# Designing a minibinder for tubulin-specific chaperone A

The target is tubulin-specific chaperone A from Ustilaginaceae.

Target sequence: MSAELASIKRQLTIKTGEESSYLVEAKQQETRIAQFIDAGRDEYDVKQQRSVLADTLKMIPDCRKRLQLATDELLNYVQGLQDSPQVNESSELVAAKQLLTETQAQLDSPLPVV

Starting binder sequence: SEEELKREIIELFEKVQEGAERFDEKYAPLLGDGDDFNFFSYSREDLEDMDIDELVWSLLMFLHRFRKEKFQVAIAVRRIAREKRKKSQ

This is the structural model for those sequences.
Amino acid sequence: MSAELASIKRQLTIKTGEESSYLVEAKQQETRIAQFIDAGRDEYDVKQQRSVLADTLKMIPDCRKRLQLATDELLNYVQGLQDSPQVNESSELVAAKQLLTETQAQLDSPLPVV
Amino acid sequence: SEEELKREIIELFEKVQEGAERFDEKYAPLLGDGDDFNFFSYSREDLEDMDIDELVWSLLMFLHRFRKEKFQVAIAVRRIAREKRKKSQ
Repeated sequence: MSAELASIKRQLTIKTGEESSYLVEAKQQETRIAQFIDAGRDEYDVKQQRSVLADTLKMIPDCRKRLQLATDELLNYVQGLQDSPQVNESSELVAAKQLLTETQAQLDSPLPVV
Repeated sequence: SEEELKREIIELFEKVQEGAERFDEKYAPLLGDGDDFNFFSYSREDLEDMDIDELVWSLLMFLHRFRKEKFQVAIAVRRIAREKRKKSQ
């Protein structure tokens, strides 16, 4: 695997994980707010939980933007391989295309709204 | 220099991650399922492959995520203390 592809894949993996972590946390925070309300928890604890959720949601659009940019870099790399001799077409190109498919699926997922 | 700044940021980031992992190990048991720290961690190789702008952004995101766990632990401690006072009376 070329050093350029390895770096692109590493950065894409990082950006995927960053967005996914924030999405998971936002869902957990929504569940926690509902649990606090159902349990009759102190109103200040509930208000603070809502503030934490709002902060989490604000980070997600930029995570998506960074993921999109990393995905665009992989797409450009794949296009470059397809324009050159087929020496790399076997395993490296197949792996890159598979990763691109998985990442596009994540990018097609709608982001949570306020 | 820019190279020295990057090395200092990476060293800081690694120490921050180590501290967060120790904090999570010690205090996550106070939390309910799904409340513990589940954010993505970065390897040294990941950090070295970033430029300074990416390093700073990722560090801020990590700190933001870790702040939330610390806050959840504080809420849990506050609740436990209130419940103990009620039982004592």

Every structure and outcome here is a computational prediction, and none has been confirmed by experiment.

## 1. E54→D

If E54→D is tested, it should come out ahead of the starting design. In binder helix 3, glutamate only grazes the target's Q11, K15 and R66, whereas aspartate forms salt bridges with K15 and R66. The charge is unchanged, so the shorter side chain probably fits the site better. This candidate becomes the template, the best design so far, on which further mutations are made.

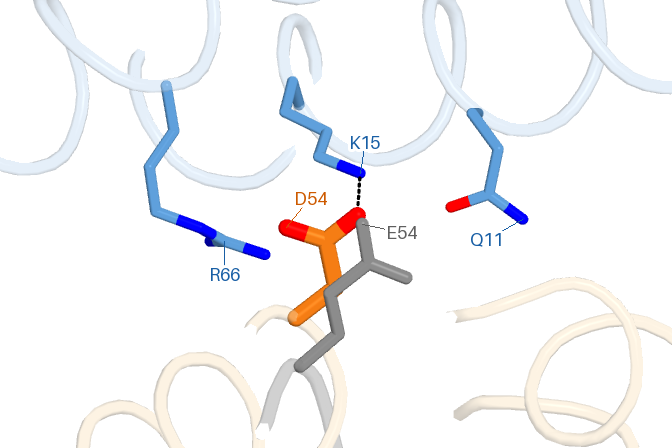
E54→D, with the old side chain in gray, the new one in orange and target residues Q11, K15 and R66 in blue. Throughout, dashed lines are the polar contacts of just the one model drawn; the discussion ignores those that don't recur across predictions.

## 2. R78→F

R78→F appears to have no effect on predicted binding. This helix 3 arginine pairs with the target's D42 and D45 and rests against Y44, while phenylalanine finds no lasting partner. A new salt bridge from binder R65 to target E25 may offset the loss. The template keeps R78.

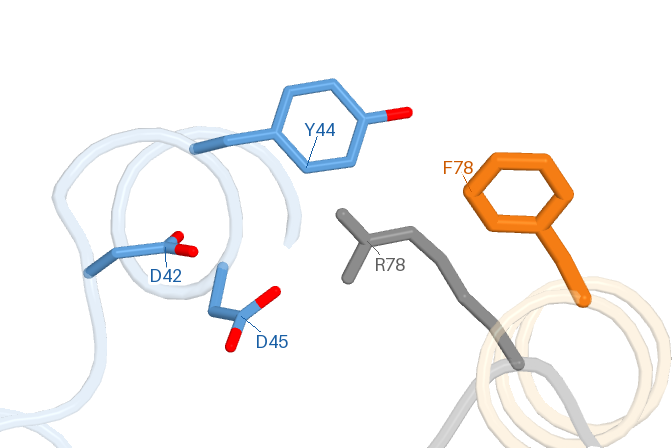
R78→F beside target residues D42, Y44 and D45.

## 3. S58→T

Introduced into the template, S58→T produces no net change in predicted binding. The helix 3 serine hydrogen-bonds to the target's E18 and R66, and threonine retains only the bond to R66. The link to E18 therefore seems dispensable here, but the added methyl group brings no advantage, and S58 stays.

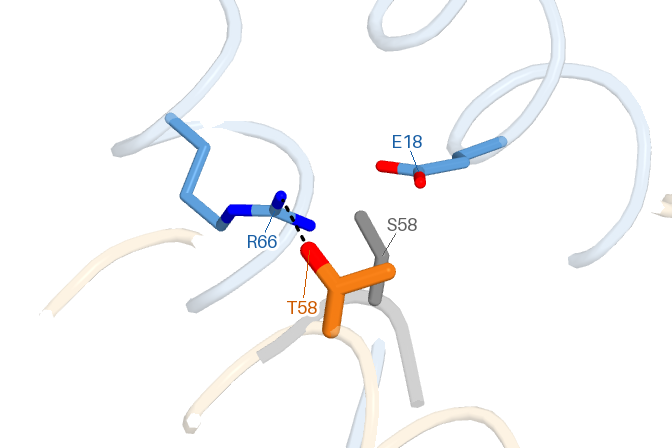
S58→T beside target residues E18 and R66.

## 4. N38→G

What is modeled in this case is N38→G, and it appears to leave binding unaffected. The loop asparagine only brushes the target's S21 and V24, so there is probably little to lose when glycine gives up that contact. The template is unchanged.

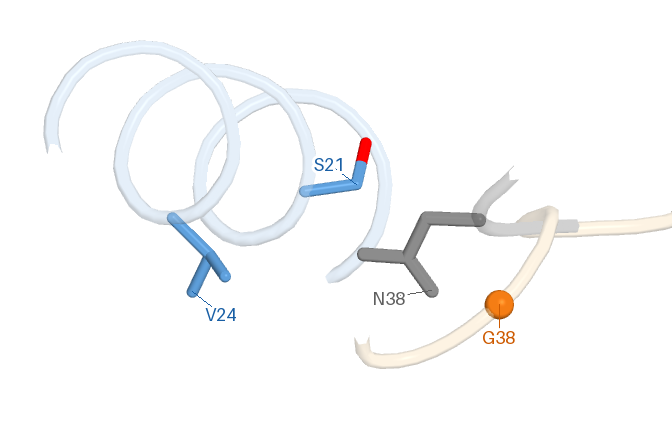
N38→G near target residues S21 and V24.

## 5. D53→S

A candidate carrying D53→S should come out ahead of the template. Neither residue at this helix 3 position contacts the target steadily, so direct contacts do not explain the gain. Elsewhere, binder N38, D49 and D54 gain hydrogen bonds to target E25, Q11 and R66, respectively, while binder Q72 loses its bond to target Q49. Removing the charge may help neighboring residues settle. S53 is carried forward.

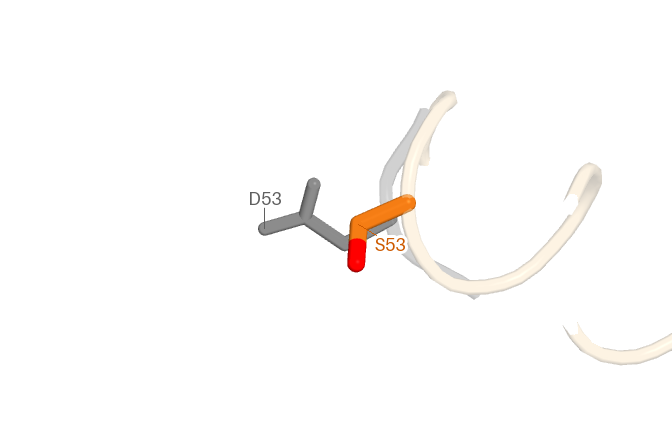
D53→S, with no target residue close enough to be drawn.

## 6. D54→N

D54→N appears to make no difference to predicted binding. Asparagine gives up the salt bridges to the target's K15 and R66 but preserves a backbone hydrogen bond with R66. Because it is nearly the same shape as aspartate, this suggests that a compact polar side chain matters more here than charge. The template retains D54.

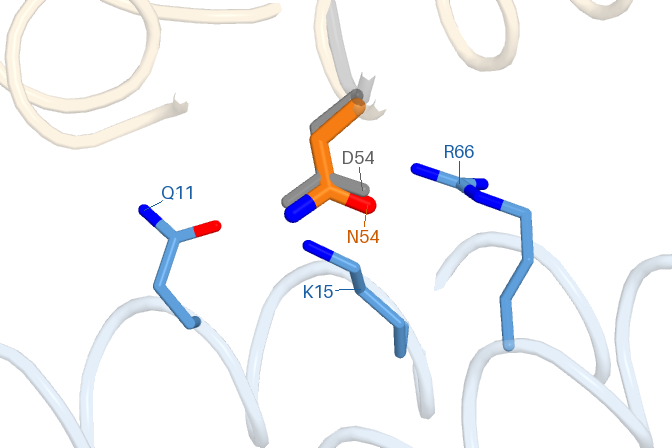
D54→N among target residues Q11, K15 and R66.

## 7. G34→E/W57→F

Introduced together, G34→E/W57→F produce a gain in predicted binding. In the binder's loop, where glycine has no stable contact, E34 makes a salt bridge with target R41 and a backbone hydrogen bond with target R32. In helix 3, F57 keeps tryptophan's contacts with the target's M59, D62 and R66 and also reaches C63, perhaps because the smaller ring sits closer to the target helix.

Binder D36 also takes over from D35 in pairing with target R32. Neither mutation can be credited alone, and both enter the template.

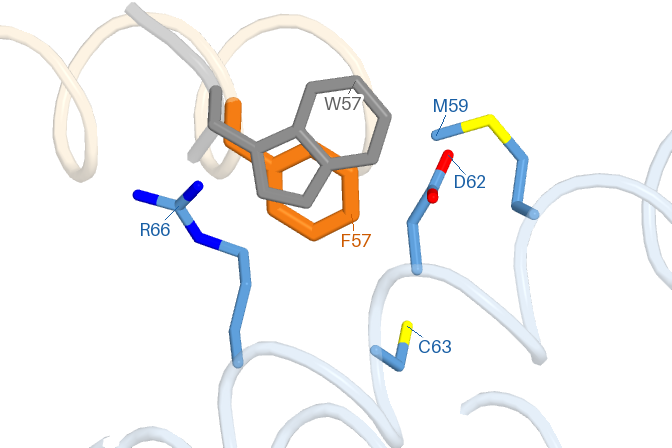
W57→F against target residues M59, D62, C63 and R66.

## 8. R67→L

The mutation modeled here is R67→L, and it appears to impair binding. The helix 3 arginine forms a salt bridge with target D55, which leucine cannot replace. Binder E34 also loses its pairing with target R41, and binder F57 its contact with target M59. A positive charge opposite D55 seems useful, and R67 stays.

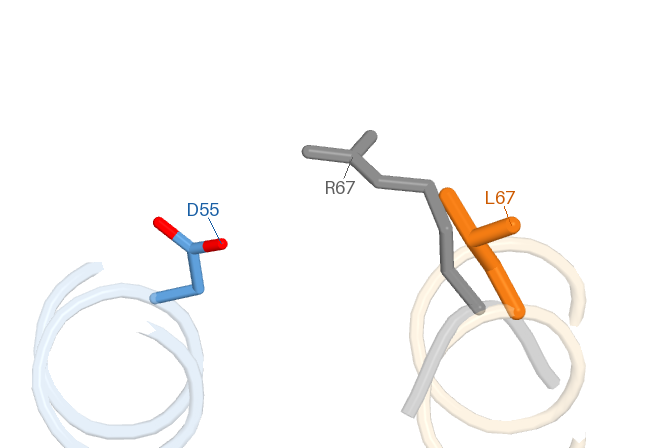
R67→L opposite target residue D55.

## 9. D54→Y

If D54→Y is tested, it should fall far behind the template. Tyrosine lies against the target's K15 and R66 and hydrogen-bonds to E18, but the salt bridges disappear, and binder D49 loses contacts with target R10 and Q11. Since neutral asparagine is tolerated in an earlier template, the ring's bulk is a likelier cause than the missing charge. The candidate is set aside.

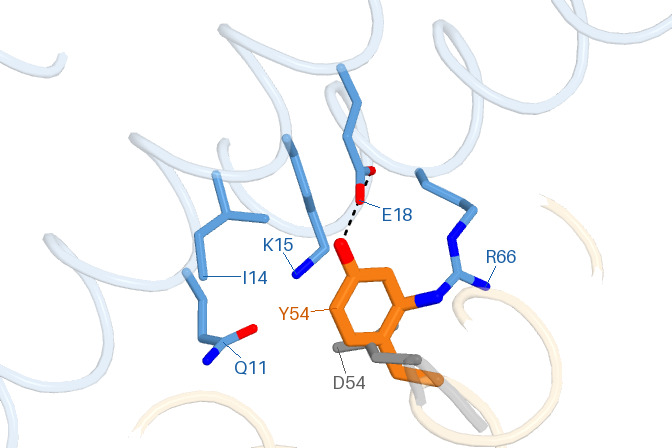
D54→Y among target residues Q11, I14, K15, E18 and R66.

## 10. D54→E

D54→E appears to impair predicted binding severely. Restoring the original glutamate preserves the salt bridge to target K15 but breaks the one to target R66. Nearby, binder S53 loses its hydrogen bond to R66, and binder F57 its contacts with target M59 and C63. One extra methylene group seems enough to unsettle this patch, in keeping with candidate 1. D54 remains.

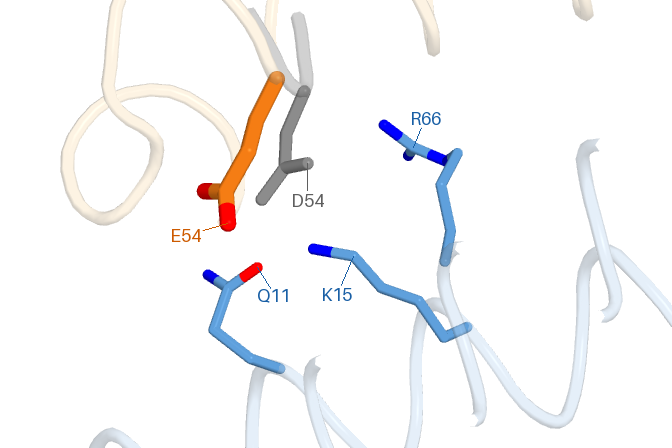
D54→E among target residues Q11, K15 and R66.

## 11. E34→D/D54→S

Introduced into the template, E34→D/D54→S produces a loss in predicted binding. The shorter D34 retains the loop's backbone hydrogen bond with target R32 but no longer pairs with target R41. S54 exchanges the salt bridges to target K15 and R66 for a hydrogen bond to K15. Either mutation could be responsible, and neither is kept.

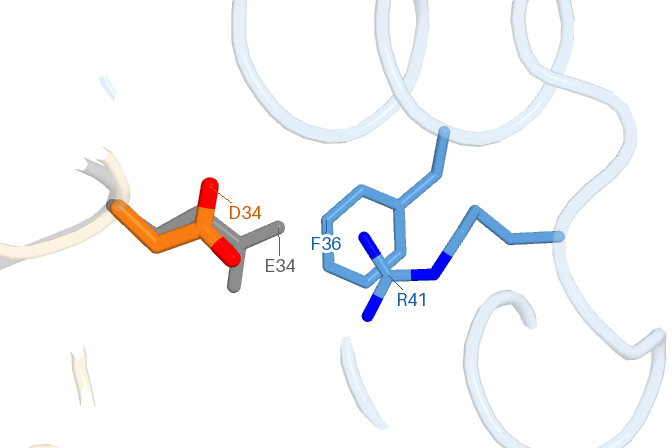
E34→D near target residues F36 and R41.

## 12. F57→Y

What is modeled in this case is F57→Y, and it appears to weaken binding. Tyrosine hydrogen-bonds to the target's D62 and stays against R66, but leaves M59 and C63. Satisfying the hydroxyl may draw the ring away from these nonpolar, sulfur-containing side chains. The template keeps F57.

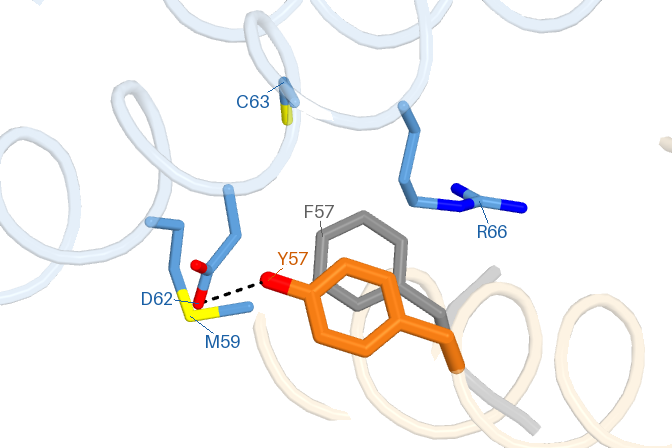
F57→Y beside target residues M59, D62, C63 and R66.

## 13. R65→M

If R65→M is tested, it should finish ahead of the template. In helix 3, arginine hydrogen-bonds to target S21 and touches target Y22, whereas methionine lies along the target's S21, Y22 and E25. A flexible, uncharged chain may suit the surface around this aromatic ring better.

The binder's loop also changes partners: D35 replaces D36 opposite target R32, N38 bonds to target E25 and Q28, and E34 releases target R41. M65 joins the template.

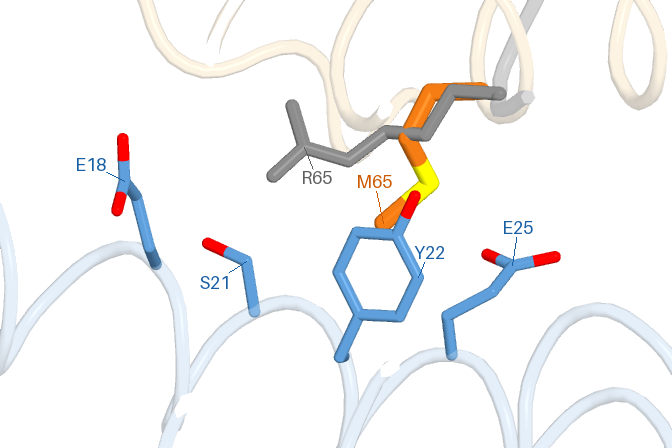
R65→M beside target residues E18, S21, Y22 and E25.

## 14. E34→L

E34→L appears to have no effect on predicted binding. In this template, the loop glutamate only skims target R32. Leucine nestles against the target's T31 and R32 and makes a backbone hydrogen bond with the latter. However, binder D35 and R67 lose their salt bridges to target R32 and D55, so gains and losses may cancel. E34 stays.

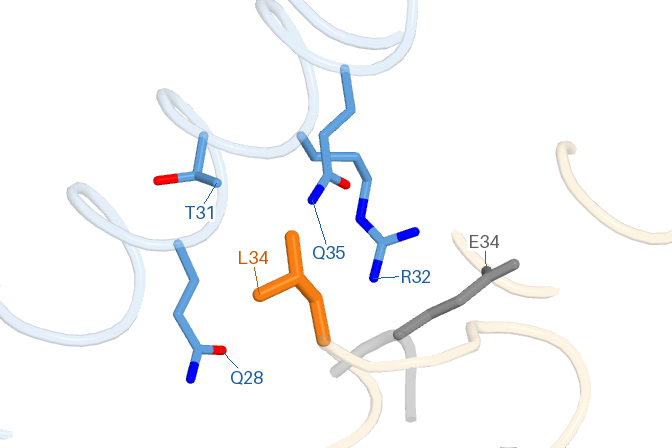
E34→L near target residues Q28, T31, R32 and Q35.

## 15. D36→S

Placed in the template, D36→S produces a gain in predicted binding. The loop aspartate makes only glancing contact with target Q28, and serine has no steady partner, so the benefit is probably indirect. Binder F39 now rests against target S21 and Y22, and binder H64 against target V52. Removing an acid from an acidic loop may let it lie more favorably. S36 is carried forward.

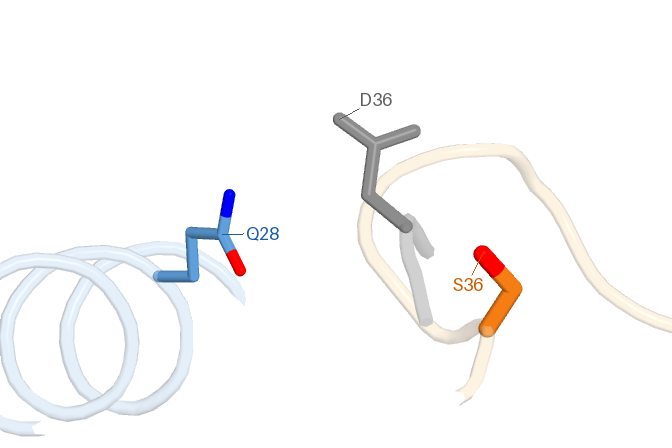
D36→S near target residue Q28.

## 16. D49→L

Here D49→L is modeled, and it appears to leave binding unchanged. In helix 2, aspartate hydrogen-bonds to the target's S7, forms a salt bridge with R10 and touches Q11. Leucine covers the same residues and makes a backbone hydrogen bond with Q11, while binder M50 loses contact with target I14. Trading the charge pair for packing seems an even exchange, and the template keeps D49.

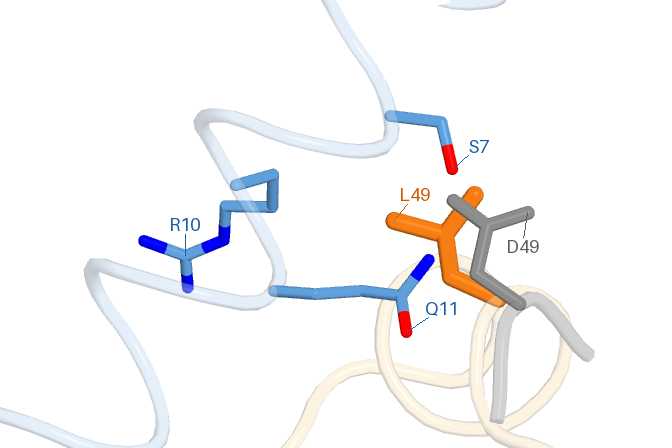
D49→L beside target residues S7, R10 and Q11.

## The overall best design

Candidate 15 is the best design, with far better predicted binding than the start. It carries G34→E/D36→S/D53→S/E54→D/W57→F/R65→M.

Final binder sequence: SEEELKREIIELFEKVQEGAERFDEKYAPLLGDEDSFNFFSYSREDLEDMDISDLVFSLLMFLHMFRKEKFQVAIAVRRIAREKRKKSQ

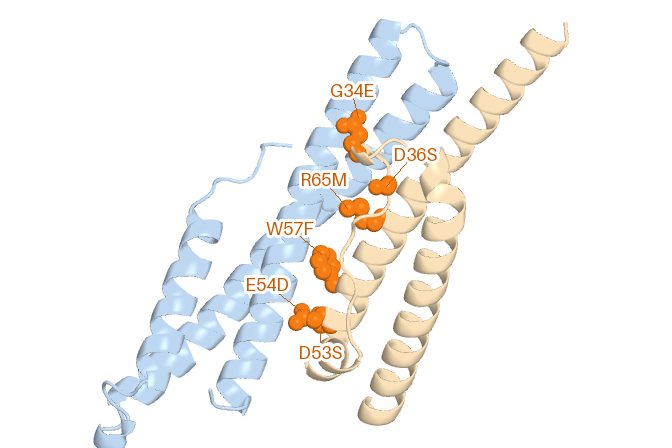
The final complex, with the target in pale blue, the binder in pale orange and the side chains that differ from the start as orange spheres.

## What the predictions favor

Binder helix 3 carries most of the modeled interface. The predictions favor a compact polar residue at position 54, facing target K15 and R66: aspartate, with asparagine comparable where tried. They favor nonpolar packing nearby, with phenylalanine at 57 against target M59 and C63, and methionine at 65 against target Y22. Arginine is preferred to leucine at 67, opposite target D55.

At binder positions 36 and 53, serine is favored over aspartate, probably through effects on neighboring contacts. Positions 38, 49, 58 and 78 tolerate the replacements tried, and 34 accepts leucine as well as glutamate. Binder F40, Y42, D46, M61, H64, K68 and F71 also line the interface, but their preferences are untested.

The predictions argue most strongly against longer or bulkier side chains at binder position 54, even with a complementary charge. They also disfavor adding a hydroxyl to the ring at 57 or replacing the charge at 67 with leucine.